The target is an Hpt domain-containing protein from a Calditrichota bacterium, and the sequence used here may represent a single domain of it.

Target sequence: MEIQSILDREELFERLDNDYELLQELIEMFLEDYPSLVSEIESAVASKNSENLKIAAHTLKGSVGNFCAQGAFDAAFVLEQCGSKNDFSQIDVQLVQLRREMEQVETALKALAEEL

The site is a largely helical surface on which leucine and methionine side chains lie among many aspartates and glutamates. It is approached by a minibinder of 83 residues.

Starting binder sequence: DEKELEKELKELIELFIKLFKELAKKFPNEESFKILQSIYRLALYLIRRFEKSKNNEKTAKRVIRIFARLVYKVRERIKKAKQ

In silico complex, binder last:
């Protein structure tokens, strides 16, 4: 059996002690914030600035981690490692993967906010 | 009043640190590392969000309310850990 979940909802609710009002506020703030975080990553990639890539990817990783979004967390972690290692050899592939994960997170968070 | 909001957030951060340390002591041997890590990262996210919202008083007040609620949830978890 495969559970296709962008968000680990059980873990997410447990971490917030089932405070759905807090969760709704956090979702709204994240949806406002994340495009800027992704843009910072893209800018760091375009300029091949490994330090900025590491910092921006680390920030996004933490933000998606707040929502138990493992796929997006892993994609951001890969980009963080690219920055740490100054390794841009597969960067276009990793950016495509990050964008796909972030689109899925956005869709899942909007759906979750409507349920609340 | 931006100075007043910054003071309020600083007080909440100090309280959060105190309570977070207390919570961490109660779970030194449990597989609650994910929960502790999540709480800490959420606090950092809210602090960064406040810094980005200093020129928007409505947003800054919202972040402070959310941070205060996070602090409250940490205190509640400490109480539950005592049972």
């Amino acid at each position: 059996m495969e559970i296709q979940s962008i968000l680990d909802r059980e873990e997410l609710f447990e971490r917030l002690d089932n405070d759905y009002e807090l969760l709704q506020e956090l979702i709204e703030m994240f949806l406002e914030d994340y495009p800027s975080l992704v843009s910072e990553i893209e800018s760091a990639v375009a300029s091949k600035n490994s330090e900025n890539l590491k910092i921006a990817a680390h920030t996004l990783k933490g933000s998606v981690g707040n929502f138990c979004a493992q796929g997006a967390f892993d994609a951001a972690f890969v980009l963080e490692q690219c920055g740490s290692k100054n390794d841009f050899s597969q960067i276009d592939v990793q950016l495509v993967q990050l964008r796909r994960e972030m689109e899925q997170v956005e869709t899942a968070l909007k759906a979750l906010a409507e349920e609340l | 009043d931006e100075k007043e909001l910054e003071k309020e957030l600083k007080e909440l951060i100090e309280l959060f640190i105190k309570l977070f340390k207390e919570l961490a002591k109660k779970f030194p041997n449990e597989e609650s590392f994910k929960i502790l890590q999540s709480i800490y990262r959420l606090a950092l996210y809210l602090i960064r969000r406040f810094e980005k919202s200093k020129n928007n008083e409505k947003t800054a007040k919202r972040v402070i309310r959310i941070f205060a609620r996070l602090v409250y949830k940490v205190r509640e978890r400490i109480k539950k850990a005592k049972q």

At the start, the binder's second helix lays L42, Y45 and L46 against a patch that includes target L26 and M29. Its third helix adds I66 and presents R62, R69, K73, R77 and K80 to a stretch running from target E14 to E32. Every structure here is computed, and every statement about binding is inferred from those models without any measurement. Each design makes one or two substitutions in the incumbent, the best binder so far.

## Design 1: R77Q

With R77Q, the binder matches the incumbent in predicted binding. On the third helix, R77 hydrogen bonds to the backbone of target E14 and R15, whereas glutamine bonds to D17 in a target loop. One polar contact may compensate for the other. The starting design remains the incumbent.

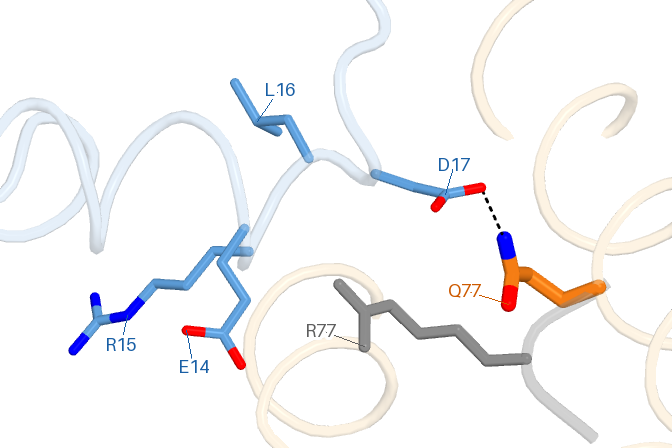
R77Q is shown with the old side chain in gray, the new one in orange, and target E14, R15, L16 and D17 in blue. In every panel, a dashed line is a polar contact in that particular model; some don't hold up in repeat predictions, and the text doesn't count them.

## Design 2: L46F and R48Y

Swapped into the incumbent, L46F and R48Y do not appreciably alter modelled binding. Both lie on the second helix. Phenylalanine keeps the leucine's contact with target M29 and also reaches L26, while tyrosine rests against target T59 as arginine does. The added aromatic surface brings no evident advantage, and neither substitution is kept.

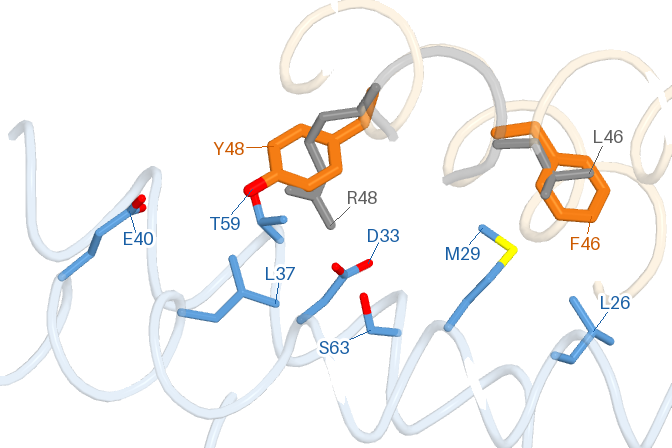
L46F and R48Y are shown with target residues including L26, M29 and T59.

## Design 3: K34W and S38E

It would seem that K34W and S38E together leave predicted affinity lower. In the incumbent's second helix, K34 grazes target E11 and R15, and S38 sits against that same arginine. The altered binder cannot be placed with confidence, so there are no new contacts to interpret and neither substitution can be blamed alone. Both are dropped.

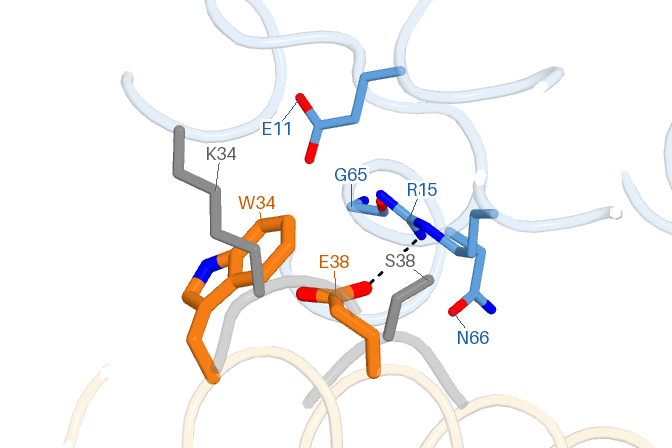
K34W and S38E are shown with target E11, R15, G65 and N66.

## Design 4: L42M

L42M is expected to render the binder about as potent as the incumbent. Leucine at this second-helix position touches target L26 and N66. The more flexible methionine meets target L16 instead, and binder R48 loses contact with target T59. This looks like an even exchange of packing partners, and leucine stays.

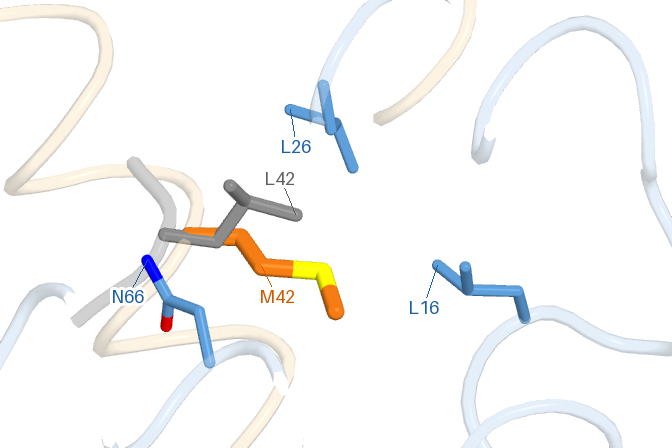
L42M is shown with target L16, L26 and N66.

## Design 5: R49A

For R49A, computed affinity shows no real departure from the incumbent. R49, on the second helix, forms salt bridges with target E32 and D33 and lies against M29. Alanine retains only the methionine contact, and binder Y45 loses its hydrogen bond to target D33. The bridges apparently contribute little overall, as can happen when water competes for charged groups. The incumbent is unchanged.

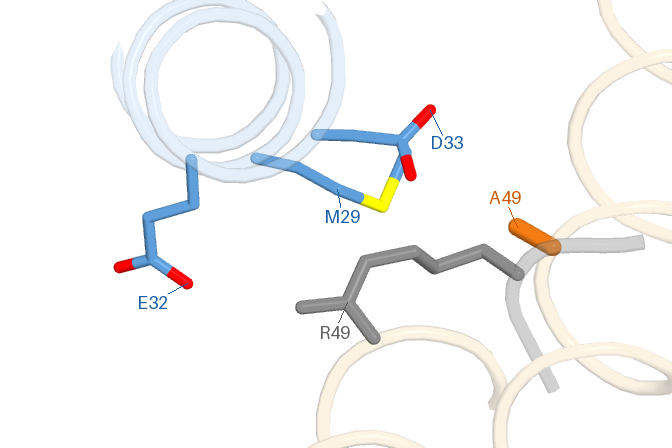
R49A is shown with target M29, E32 and D33.

## Design 6: R41G

The design carrying R41G is predicted to outperform the incumbent. This second-helix arginine only brushes target G62, N66 and F73, and glycine keeps just a faint contact with target N66. Removing a long, charged side chain that has no good partner may let the helix settle more easily, although the contacts do not establish a cause. R41G is carried forward.

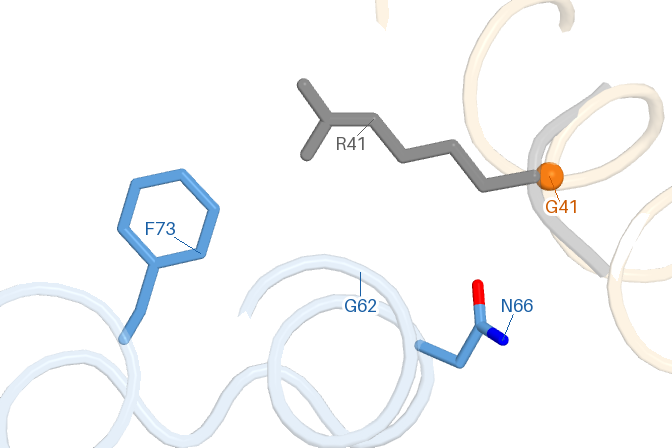
R41G is shown with target G62, N66 and F73.

## Design 7: S38I

Introduced into the new incumbent, S38I impairs predicted binding. Serine and isoleucine both rest against target R15, so the contacts do not explain the loss. Isoleucine branches close to the backbone and may fit awkwardly at this point on the second helix. Serine is retained.

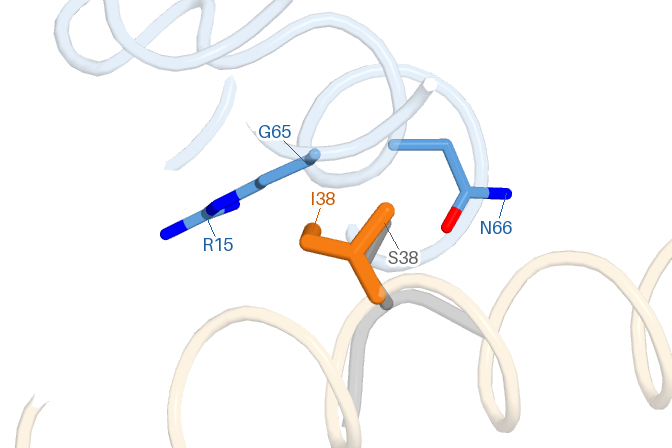
S38I is shown with target R15, G65 and N66.

## Design 8: R49V

R49V appears to leave modelled affinity where it was. Valine keeps the contact with target M29 but gives up the salt bridges to E32 and D33. Nearby, binder K52 gains a bridge to target D33 and a hydrogen bond to S36, and binder R48 meets target L37. On the third helix, R69, R77 and K80 lose links to target E21, E14 and D17, respectively. Gains and losses may cancel, and the substitution is not adopted.

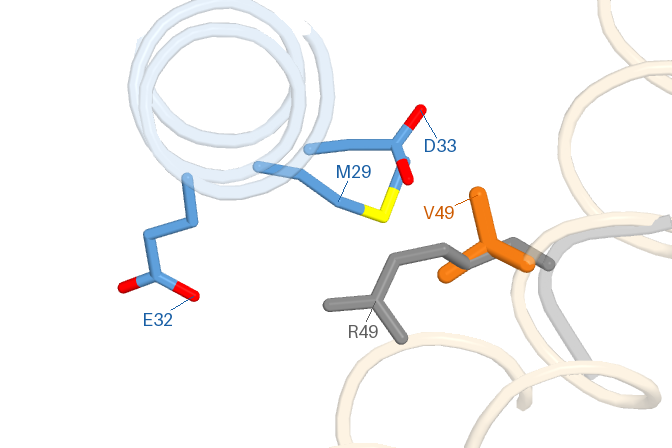
R49V is shown with target M29, E32 and D33.

## Design 9: R69Y

R69Y is predicted to make the binder far less potent. From the third helix, R69 pairs with target D19 and E21 while lying against L22. Tyrosine has no positive charge to offer these carboxylates, a plausible cause of the loss, though the model finds no reliable placement for this binder. Arginine stays.

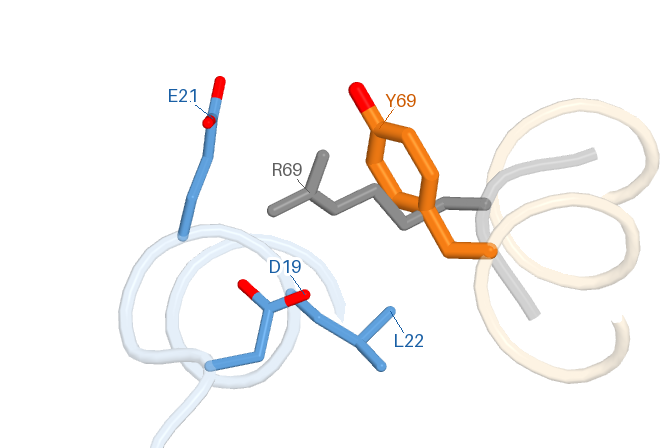
R69Y is shown with target D19, E21 and L22.

## Design 10: S38W

The affinity computed for S38W is about level with the incumbent's. Tryptophan keeps the serine's contact with target R15, reaches L16 and hydrogen bonds to the backbone of N66. Meanwhile, binder L42 loses its packing against target N66, as does binder K73 against target D17. Since so large a residue is tolerated, bulk alone cannot explain the result for isoleucine here. The incumbent stands.

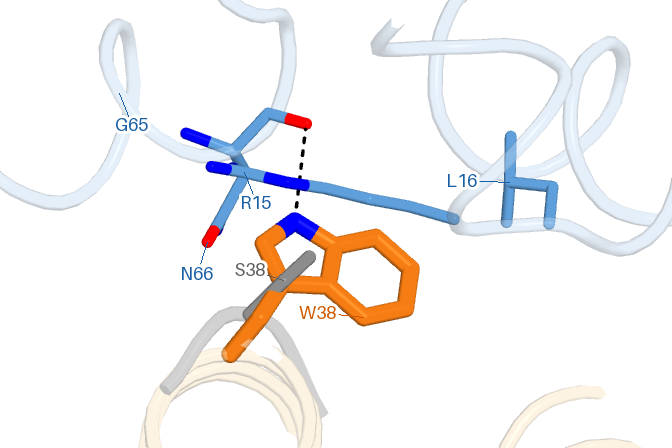
S38W is shown with target R15, L16, G65 and N66.

## Design 11: K52R and K73H

Together, K52R and K73H far outperform the incumbent in predicted binding. On the second helix, the salt bridge from K52 to target E40 gives way to glancing contacts between arginine and target S36 and L37. On the third, K73 bridges target D17 and D19, whereas histidine nestles against target L16, D19 and L22 and hydrogen bonds to D19. Binder R62 also loses a bridge to target E25, and binder R77 a hydrogen bond to target E14.

A compact ring with polar nitrogens seems well suited to a spot that mixes leucines with a carboxylate. Neither substitution is tested alone, however, so the credit belongs to the pair, and both are carried forward.

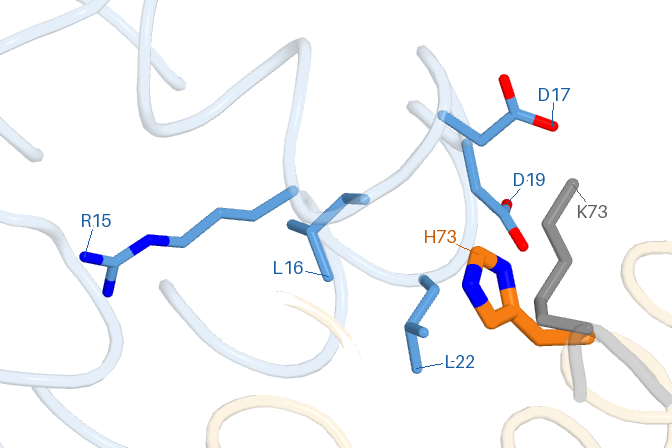
K73H is shown with target R15, L16, D17, D19 and L22.

## Design 12: R77N

Placed in this incumbent, R77N severely impairs modelled binding. Arginine hydrogen bonds to the backbone of target R15 and lies along D17, while asparagine scarcely reaches that aspartate. Glutamine, also uncharged but longer than asparagine, is tolerated in Design 1, which suggests that reach matters more than charge, although the two are tested in different incumbents. R77 is retained.

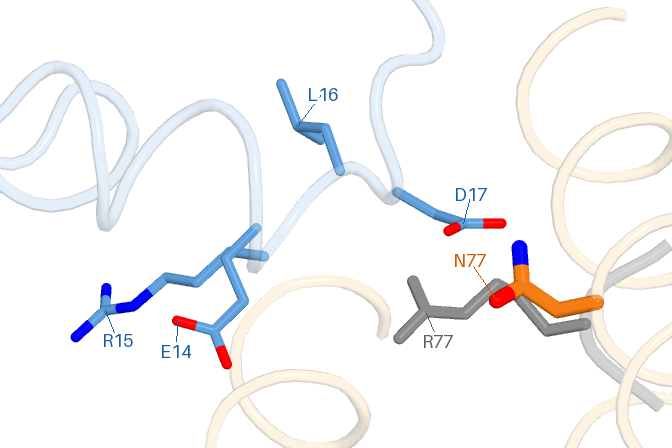
R77N is shown with target E14, R15, L16 and D17.

## Design 13: I66M

It would seem that I66M lowers predicted affinity. This third-helix isoleucine sits against target E25 and M29, and methionine adds target L26. Binder K80 gains packing against target D17, but binder R65 loses a salt bridge to target E25, and binder R62 and R69 lose packing against target E28 and E21, respectively. The longer side chain may win its extra contact by unsettling the neighbouring arginines. Isoleucine stays.

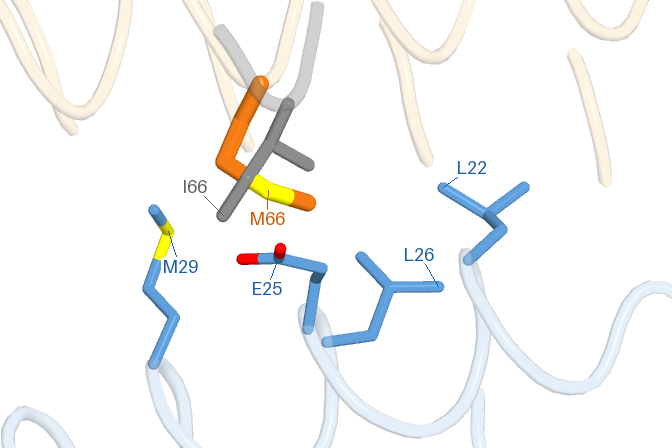
I66M is shown with target L22, E25, L26 and M29.

## Design 14: R49E

R49E is expected to leave the binder about equally potent. Glutamate touches target M29 and D33, putting a like charge beside the aspartate with which arginine pairs. Binder Y45 loses its hydrogen bond to target D33, and binder R52 gains contact with target L37. Tolerance of alanine, valine and now a charge reversal implies that little depends on this side chain. The substitution is not kept.

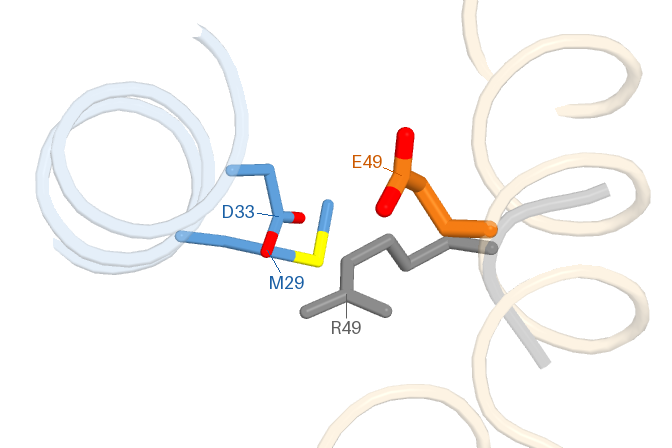
R49E is shown with target M29 and D33.

## Design 15: R69W

For R69W, computed affinity declines steeply from the incumbent's. Tryptophan preserves the packing against target E21 and L22 and hydrogen bonds to D19, but the salt bridges to both acids are gone. Taken with the tyrosine result, this suggests a need for positive charge at binder position 69, though a poor fit for aromatic rings is also possible. Arginine is retained.

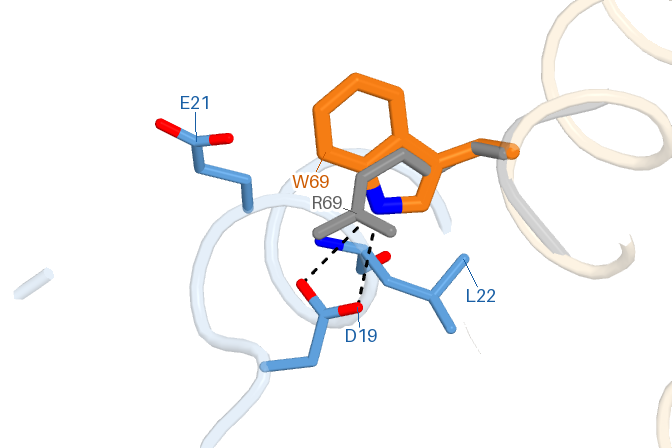
R69W is shown with target D19, E21 and L22.

## Design 16: L70F and K80L

The third-helix pair L70F and K80L matches the incumbent in modelled binding. Phenylalanine turns a marginal contact with target L22 into fuller packing, while leucine at position 80 forfeits the salt bridge to target D17. Elsewhere, binder R49 and R52 gain packing, binder R62 loses some, and binder Y45 no longer bonds to target D33. The substitutions may each be neutral or may offset each other, and neither is adopted.

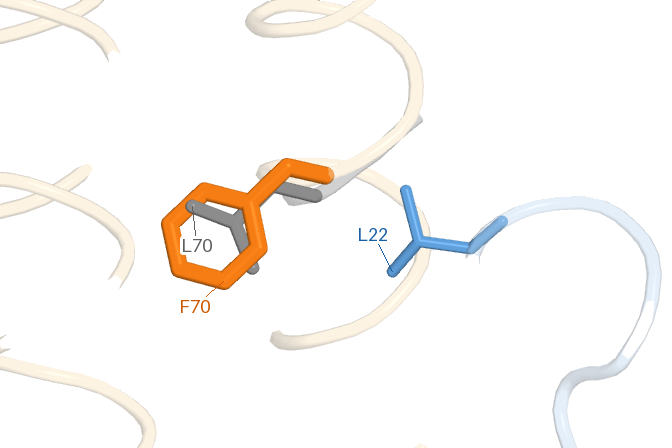
L70F is shown with target L22.

## Design 17: L42V

Swapped into the incumbent, L42V boosts predicted binding. Valine keeps the leucine's contact with target L26 but no longer lies against N66, which now hydrogen bonds to the backbone of binder G41. Binder R52 also gains packing against target L37. A shorter side chain may let the second helix approach more closely, which methionine in Design 4 would not be expected to do. L42V is kept.

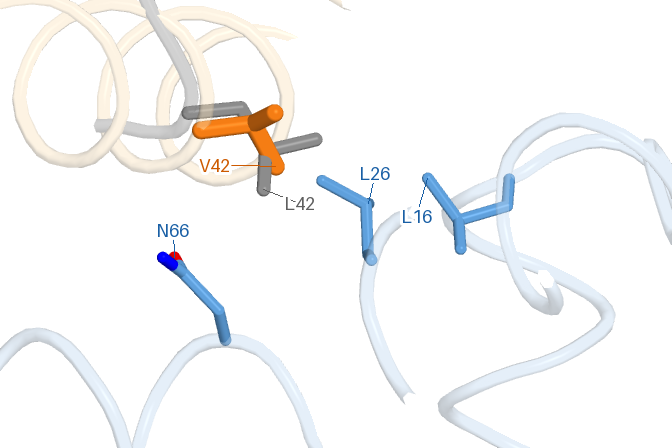
L42V is shown with target L16, L26 and N66.

## The resulting binder

The best design overall is Design 17, which carries R41G, L42V, K52R and K73H and is predicted to bind far better than the starting design.

Final binder sequence: DEKELEKELKELIELFIKLFKELAKKFPNEESFKILQSIYGVALYLIRRFERSKNNEKTAKRVIRIFARLVYHVRERIKKAKQ

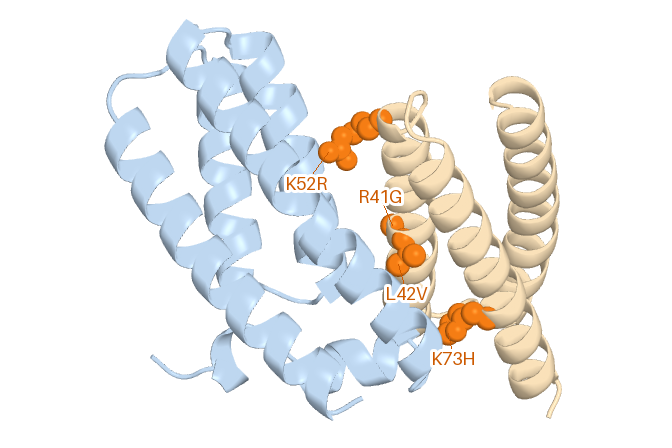
The whole final complex is shown with the target in pale blue, the binder in pale orange, and the side chains that differ from the start as orange spheres.

## What the target wants

Along the binder's third helix, the predictions favor long polar or basic side chains facing the acidic surface. The clearest cases are R69, which bridges target D19 and E21, and position 77, which seems to need enough reach to hydrogen bond around target R15 and D17. Binder R62, R65 and K80 supply further salt bridges, none tested in isolation. Isoleucine is preferred to methionine at binder position 66, over target E25 and M29. Histidine at position 73, against target L16, D19 and L22, is favored in combination with binder R52, which in the final model bridges target D33 and E40.

On the second helix, the predictions favor small residues near target N66, namely glycine at position 41 and valine at 42. Binder Y45, never varied, covers target M29 and S63, while position 49 accepts small, hydrophobic or acidic replacements.

The changes the models disfavor in the binder are aromatic residues at 69, a side chain as short as asparagine at 77, methionine at 66, isoleucine at 38, and K34W combined with S38E. Added contacts alone are a poor guide on this surface, where a side chain seems to do best if it fits without displacing its neighbours.